# Editing a nanobody against a TetR/AcrR family regulator

The target was a bacterial transcriptional regulator of fatty acid metabolism from the TetR/AcrR family, possibly a single domain of that protein. The site was mostly helical and mixed hydrophobic side chains with acidic ones. All structures and binding outcomes described here were computed, and none was measured.

Target: MNERPLTEPREARRRAILDSAVRVFAENGFFAARIRDIAAGAGVAEGTIYLYFDGKDDLLLTAFREKVNEFVGSVSQVMEVGMAFQERLARFVRMQFESIEADPPLAIVLLLESRQSSKFYGGAVRPVLRLYAQAIDRLLAGGVEGGEVRADAEIPLVRGMLIGALEEIELEWLLSDRSRPLAPTADRFAATFCRGIAPAAQR

Starting nanobody: QVQLQESGGGLVQPGGSLRLSCAASGFALRRYLGRWYRQAPGEEREFVAFISGGGTETNYADSVKGRFTISRDNGKNTLYLQMNSLKPEDTAVYFCVALGGRGRTSWGQGTQVTVSS

The predicted pose of the binder on its target:
């Protein structure tokens, strides 16, 4: 059985279905999202959804993968030659926070509600999380090479600390009334975090 | 022990009103997003209403927009759903949900609302 690339009209329909799913998730929440509502929003019959996706868990995973790929690509495009590590970290964090601020309902789905999907957390999400982890590892490794992060830094441990801290800040913001902007905290976060992993030799 | 307890359900005639309450214990509700869902017999659970932690953002299913109002009183640690102009199709078990970070989601046991002449 050969799989062929999607044709242009078929890819356009796939995109329409995915875009509709994202909006239905954001508006109704993942738990109450229904395939019939996604189909209606995409202008297709309900059965047509299953020609492209294995249900709403697959739609959620696909949306998450696309957001992560978009973020990682965008981050790499704004990193300049000669940029100091603290500035690189601040831009990484700021861009992540800006993505959350751009669409809080979707962020709630992807960061809070996704934990209710057994397929999402049953292992299928690991390749996507690896892409994100690799972007962080590259950032940290660059800091080590440039002498701005201590040479004995355990990269997996520092990555875990970074991800955990960012997740908590983001969740606190999403769960609040969001009266204060999230993105400006990125600079303060980066300054504090960099101080914690800087070379300790002079002290 | 973290818990949500709904109250205020019951039997009401078409055109009537009910106010559902959802009292939280064991946690501070202000750190949670609030939602109401409903489930009619033989049907999938349906989104009804959403409210942000501070109460400044709300959203409703089209089927209840203009008739239902979600609110919260963080001082009383309680979510509310005011249901006006009730119709037979609003008959369902209504569930409140508090969505928190790191998998801290709490569900109420549900309260029956029956709209019948």
């Amino acid at each position: 059985m050969n799989e062929r690339p999607l044709t242009e009209p078929r890819e356009a329909r796939r995109r329409a279905i995915l875009d509709s799913a994202v909006r239905v998730f954001a508006e109704n929440g993942f738990f109450a999202a229904r395939i019939r509502d996604i189909a209606a929003g995409a202008g297709v019959a309900e059965g047509t959804i299953y020609l492209y996706f294995d249900g709403k868990d697959d739609l959620l995973l696909t949306a998450f993968r696309e957001k992560v790929n978009e973020f990682v690509g965008s981050v790499s495009q704004v990193m300049e030659v000669g940029m100091a590590f603290q500035e690189r970290l601040a831009r990484f964090v700021r861009m992540q926070f800006e993505s959350i601020e751009a669409d809080p309902p979707l962020a709630i789905v992807l960061l809070l509600e996704s934990r209710q999907s057994s397929k999402f957390y049953g292992g299928a999400v690991r390749p996507v999380l690896r892409l994100y982890a690799q972007a962080i590892d590259r950032l940290l490794a660059g800091g080590v090479e440039g002498g701005e992060v201590r040479a004995d830094a355990e990269i997996p441990l520092v990555r875990g600390m970074l991800i955990g801290a960012l997740e908590e800040i983001e969740l606190e913001w999403l769960l609040s009334d969001r009266s204060r902007p999230l993105a400006p905290t990125a600079d303060r976060f980066a300054a504090t975090f960099c101080r914690g992993i800087a070379p300790a030799a002079q002290r | 022990q973290v818990q949500l307890q709904e109250s205020g359900g019951g039997l009401v005639q078409p055109g009537g009103s009910l106010r559902l309450s959802c009292a939280a214990s064991g946690f501070a509700l202000r750190r949670y997003l609030g939602r109401w869902y409903r489930q009619a017999p033989g049907e999938e659970r349906e989104f009804v209403a959403f409210i942000s932690g501070g109460g400044t953002e709300t959203n409703y299913a089209d089927s209840v927009k203009g008739r239902f109002t979600i609110s919260r009183d963080n001082g009383k640690n309680t979510l509310y759903l005011q249901m006006n102009s009730l119709k037979p199709e609003d008959t369902a078990v209504y569930f409140c949900v508090a969505l928190g970070g790191r998998g801290r989601t709490s569900w109420g046991q549900g309260t029956q609302v029956t709209v019948s002449s």

Residues were numbered sequentially along each chain, without an antibody scheme. Initially, binder R31, R35, E57 and R102 formed salt bridges with target E172, E113, R178 and E168, respectively. Binder L33 lay against target I108 and L175, while the framework covered target N28, F31 and A32. Each mutant was made from, and compared with, the best design so far, called the incumbent.

## 1. R31->L/L99->Y

The predicted effect of R31->L/L99->Y was much weaker binding. Leucine gave up the CDR1 salt bridge to target E172, while tyrosine enlarged a CDR3 residue that had grazed target L112, E113, Q116 and L175. The mutant could not be placed reliably, and neither edit could be singled out.

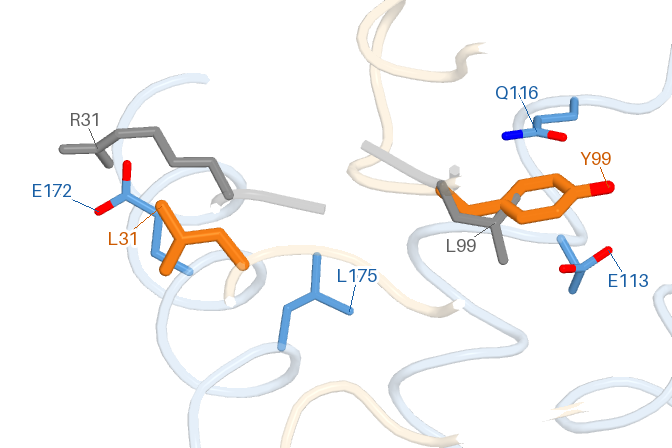
R31->L/L99->Y near target E113, Q116, E172 and L175, with old side chains gray, new ones orange and target residues blue. The close-ups each come from a single predicted structure, whose polar contacts are dashed; the description keeps to bonds found in a majority of the models.

## 2. R35->K

For R35->K, the predicted result was far poorer binding. In CDR1, arginine had paired with target E113. Lysine kept the charge but yielded no dependable complex, suggesting a need for arginine's reach or its broader hydrogen-bonding group.

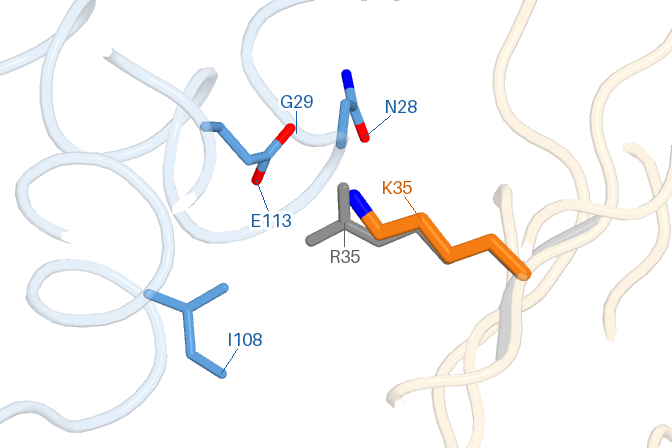
R35->K, laid onto the earlier pose, near target N28, I108 and E113.

## 3. G100->N

When evaluated, G100->N was predicted to bind much more weakly than the incumbent. This CDR3 glycine had skimmed target L112 and L175. The mutant's placement was uncertain, but a polar amide may have suited this hydrophobic surface poorly.

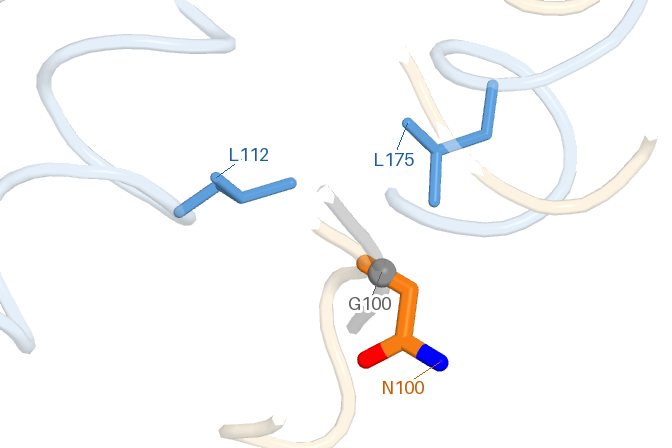
G100->N near target L112 and L175.

## 4. L33->F

L33->F produced weaker modelled binding. The CDR1 ring retained leucine's contacts with target I108 and L175 and also reached L112 and L174. The broader contact did not explain the loss, although the rigid ring may have fitted less comfortably.

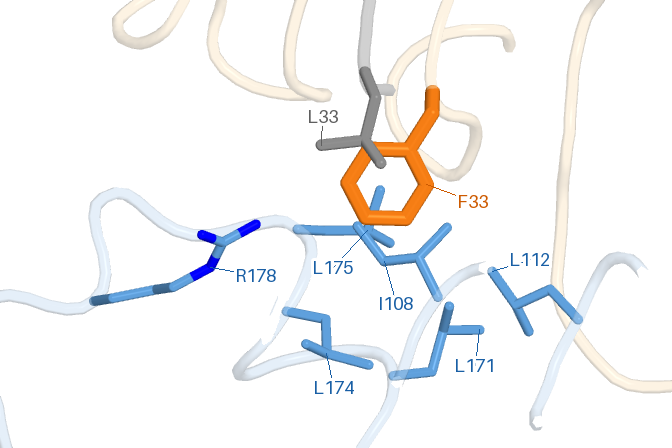
L33->F among target I108, L112, L174 and L175.

## 5. G54->S/E57->D

The binder with G54->S/E57->D was predicted to underperform the incumbent. In CDR2, G54 had brushed target S176 and D177, and E57 had paired with target R178. No reliable complex emerged. Either reduced backbone freedom or the shorter acid could have been responsible.

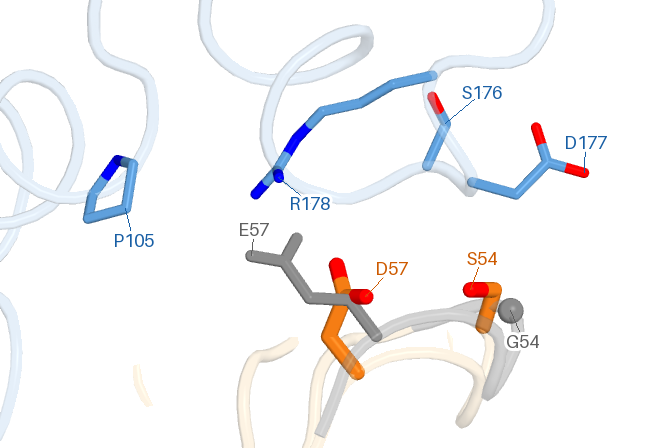
G54->S/E57->D near target S176, D177 and R178.

## 6. N59->Y

The expected effect of N59->Y was a large loss of binding. The CDR2 asparagine had only slight contact with target E27. Tyrosine may have been too bulky, though the mutant's orientation was too uncertain to tell.

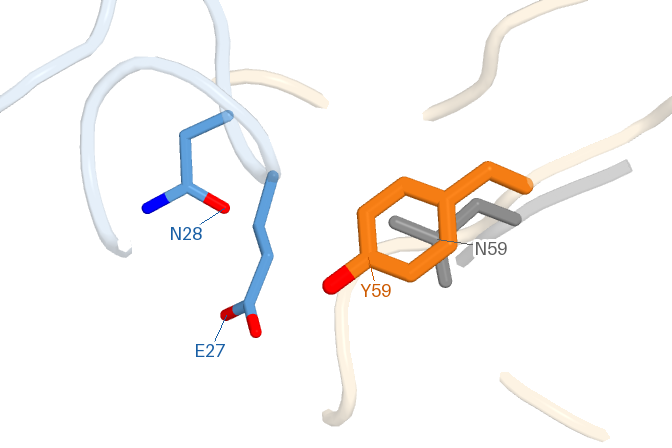
N59->Y near target E27 and N28.

## 7. R35->L/L99->Y

For R35->L/L99->Y, the computed verdict was far poorer binding. Leucine could not replace the salt bridge to target E113, and tyrosine again added bulk near target L112 and Q116. No trustworthy complex was obtained, and the two effects could not be separated.

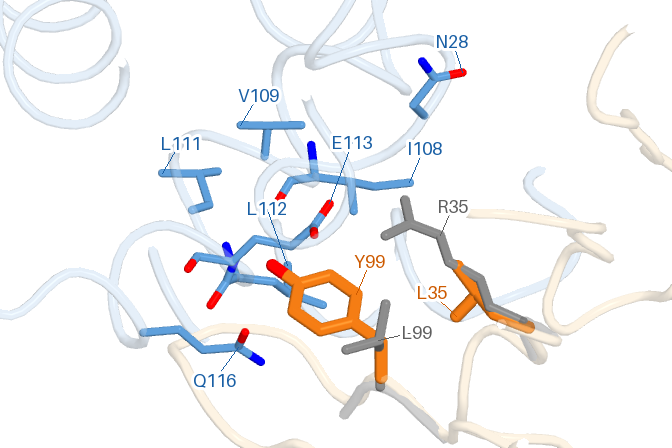
R35->L/L99->Y, laid onto the earlier pose, near target I108, L112, E113 and Q116.

## 8. R35->T

On evaluation, R35->T was expected to bind far more weakly than the incumbent. Short, neutral threonine could not form a salt bridge with target E113, and the binder's placement was unresolved. Together with lysine, it pointed to a specific need for arginine.

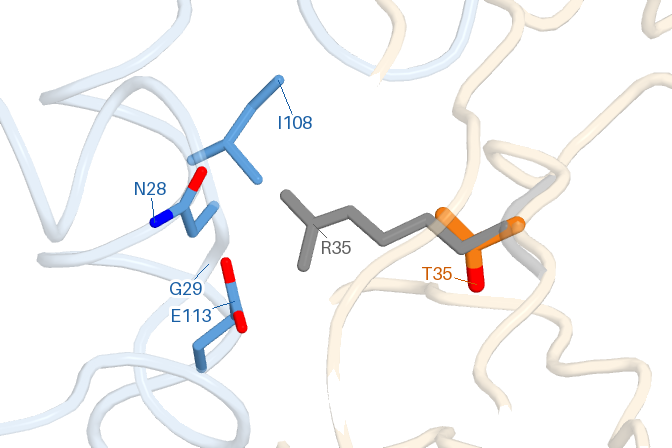
R35->T, laid onto the earlier pose, near target N28, I108 and E113.

## 9. G101->M

G101->M gave weaker predicted binding. The CDR3 glycine had lightly touched target L112, L171 and L175. Methionine was a chemical match for these leucines, yet no reliable arrangement emerged, perhaps for lack of room.

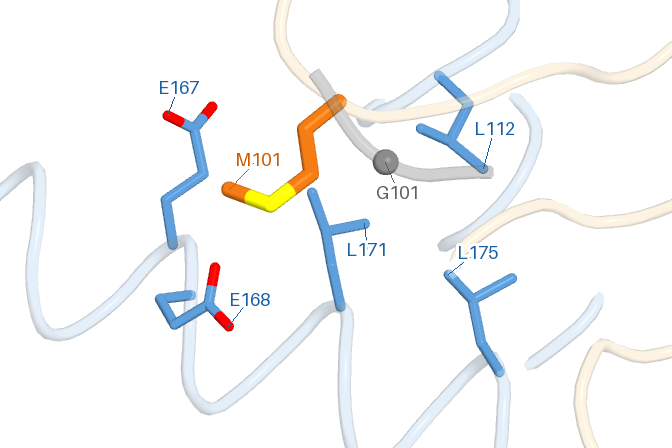
G101->M near target L112, L171 and L175.

## 10. G101->Y

The binder with G101->Y fell short of the incumbent in modelled binding. With a ring introduced beside the same target leucines, placement was again doubtful. Both substitutions suggested that the loop relied on glycine's small size or flexibility.

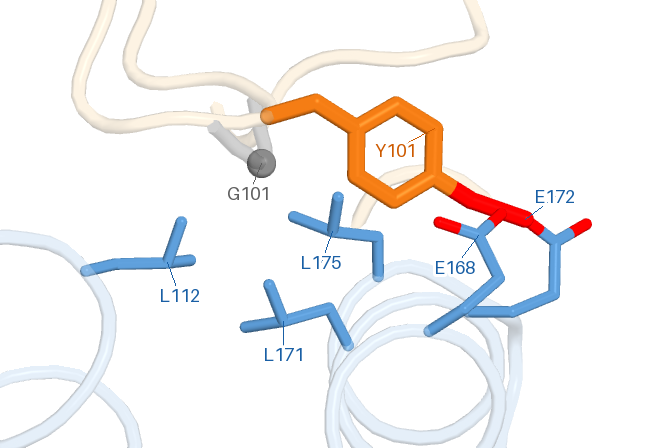
G101->Y near target L112, L171 and L175.

## 11. T56->K

The predicted effect of T56->K was stronger binding, and this mutant became the incumbent. In CDR2, threonine had only grazed target D177, whereas lysine rested against it and made a backbone hydrogen bond. Binder T105 also settled against target Q116. The positive charge may have complemented the aspartate, although no salt bridge appeared.

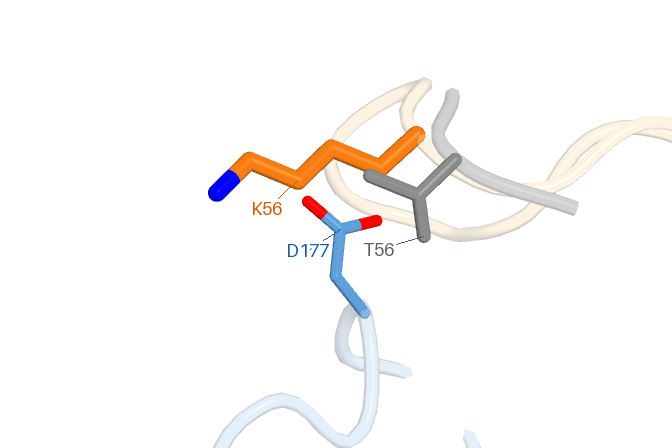
T56->K beside target D177.

## 12. N59->I

For N59->I, the prediction was much poorer binding. Asparagine's faint contact with target E27 gave way to no persistent contact, too small a change to explain the drop. As with tyrosine, a larger, less polar residue seemed ill suited here.

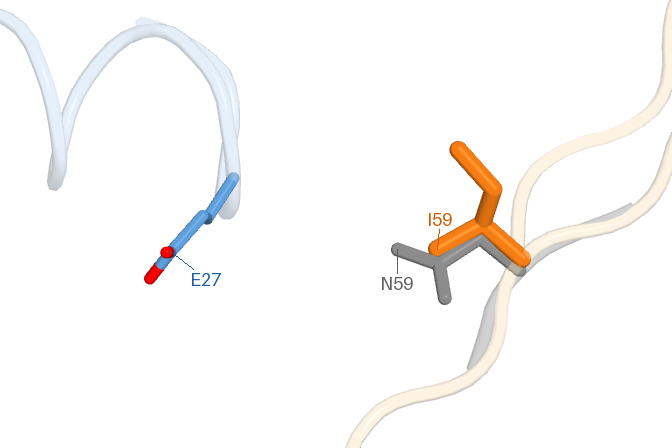
N59->I near target E27.

## 13. S52->L

When evaluated, S52->L was predicted to bind more strongly than the incumbent, and replaced it. In CDR2, serine's hydrogen bond to target D177 was exchanged for leucine contacts with target I108 and L175, plausibly burying more hydrophobic surface.

Binder L33 shifted from target L175 to L112, and binder R35 gained hydrogen bonds to the backbone of target A26 and E27. Framework E44 and R45 lost contact with target R34 and F31, respectively.

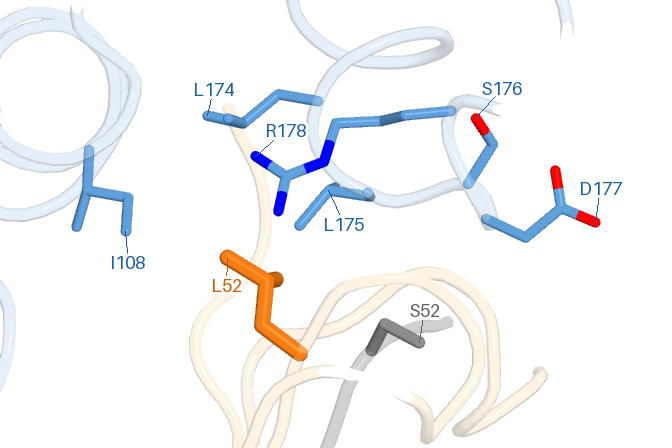
S52->L near target I108, L175 and D177.

## 14. R31->T

R31->T left predicted binding about unaltered, and was not retained. In this incumbent, binder R31 no longer paired with target E172 and merely brushed L175, as did threonine. Its charge therefore appeared dispensable in this background.

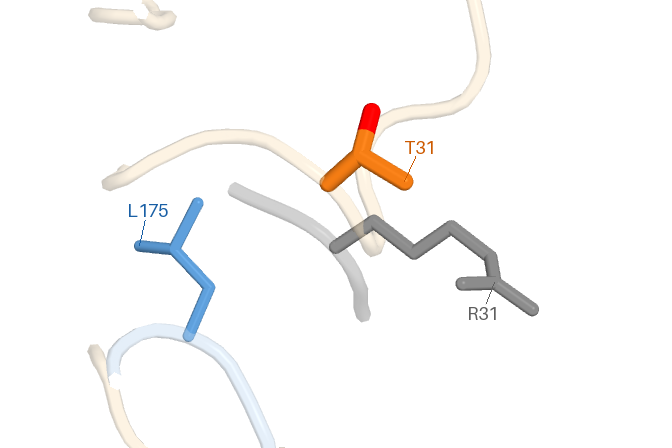
R31->T near target L175.

## 15. L52->G

The binder with L52->G was predicted to trail the incumbent by a wide margin. Glycine lost leucine's hold on target I108 and L175, and binder R35 lost its contacts with target A26, E27 and N28. Gains elsewhere, including the return of binder L33 to target L175, apparently did not compensate.

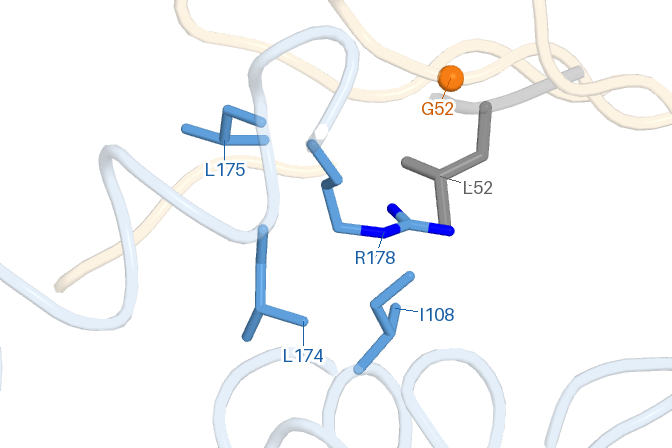
L52->G near target I108, L174 and L175.

## 16. L52->A

The modelled effect of L52->A was weaker binding. Alanine only skimmed target L175 and S176, and binder R102 lost its hydrogen bond to the backbone of target G164. The penalty was smaller than for glycine, consistent with hydrophobic bulk mattering at this position.

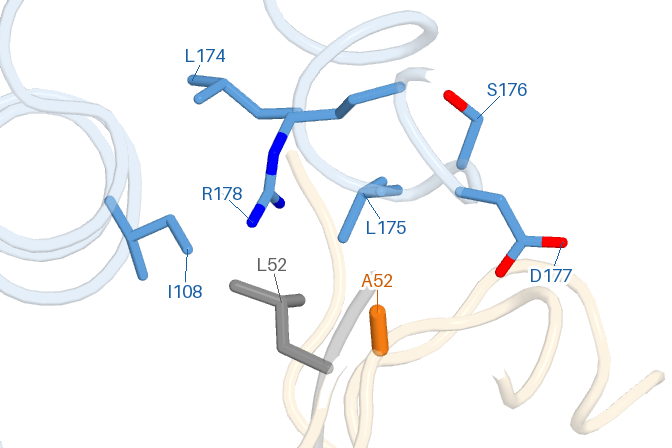
L52->A near target I108, L175 and S176.

## 17. G34->A/T105->R

For G34->A/T105->R, the computed result was improved binding, and both edits were carried forward. CDR1 position 34 made no lasting target contact before or after. In CDR3, R105 hydrogen-bonded to target Q116, as threonine had, and also lay against Q116 and F31. Binder R102 lost its bonds to target G164 and E168. Arginine's reach or a stiffer CDR1 could have helped, but neither edit was tested alone.

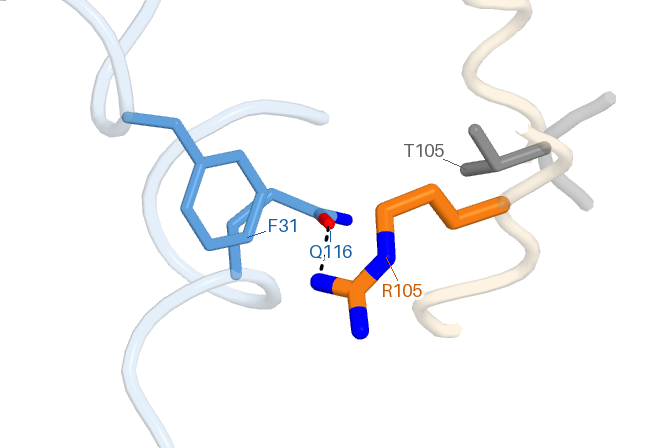
T105->R beside target F31 and Q116.

## 18. G53->Q/R102->Q

On evaluation, G53->Q/R102->Q was expected to bind much more weakly than the incumbent. In CDR2, glycine had skimmed target L174 through D177, whereas Q53 pressed against D177 and R178. In CDR3, Q102 lost arginine's slight contacts with target R115, Y121 and E167.

Binder R35 gained packing against target E27, but binder G54 lost its backbone hydrogen bond with target L175, and binder R105 left target F31. Loop displacement or lost charge may have contributed.

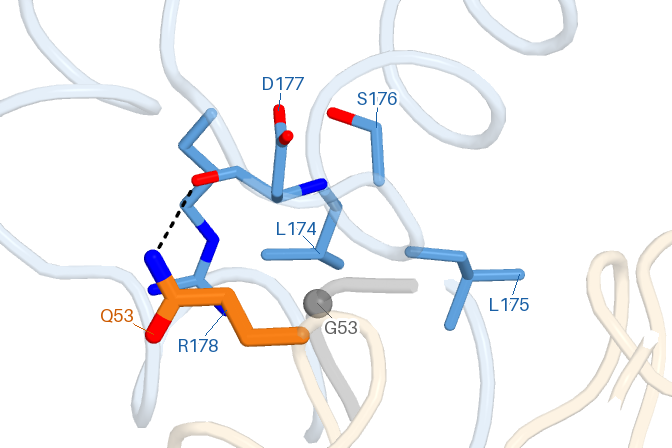
G53->Q near target L175, D177 and R178.

## Final design and preferences of the target

The best design combined G34->A/S52->L/T56->K/T105->R. It was predicted to bind far better than the starting nanobody, with a confidently modelled interface.

Final nanobody: QVQLQESGGGLVQPGGSLRLSCAASGFALRRYLARWYRQAPGEEREFVAFILGGGKETNYADSVKGRFTISRDNGKNTLYLQMNSLKPEDTAVYFCVALGGRGRRSWGQGTQVTVSS

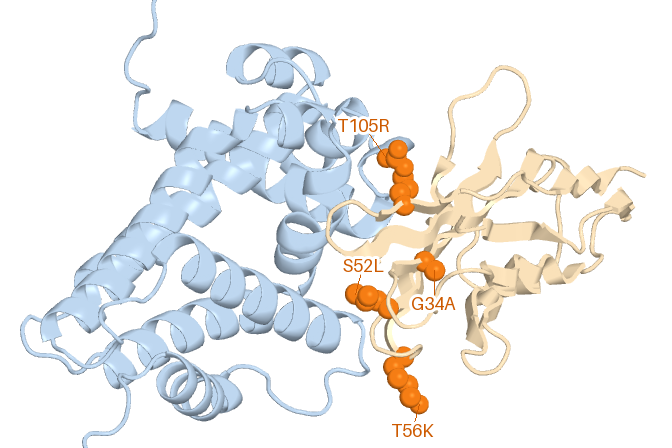
The final complex, with the target pale blue, the binder pale orange and side chains differing from the start as orange spheres.

The predictions favored leucines at binder positions 33 and 52, covering the hydrophobic patch of target I108, L112 and L175. They also favored arginine at binder position 35, paired with target E113 and bonded to the backbone of A26 and E27. Lysine was preferred to threonine at binder position 56, near target D177. Binder R105, favored together with A34, engaged target F31 and Q116.

Other final contacts were not tested individually. Binder E57 paired with target R178, and binder G54 bonded to the backbone of target L175 and S176. Binder Y37, F47, F50 and W107 covered target E27, N28, F31 and A32, while binder L99 met target Q116. Binder R31 paired with target E168, although it had seemed replaceable earlier.

On the binder, the predictions argued against replacing R35, shrinking L52, making position 33 aromatic, putting larger and less polar residues at position 59, or adding side chains at G100 and G101. Positions with little direct contact often proved sensitive, and broader contact alone did not ensure stronger predicted binding.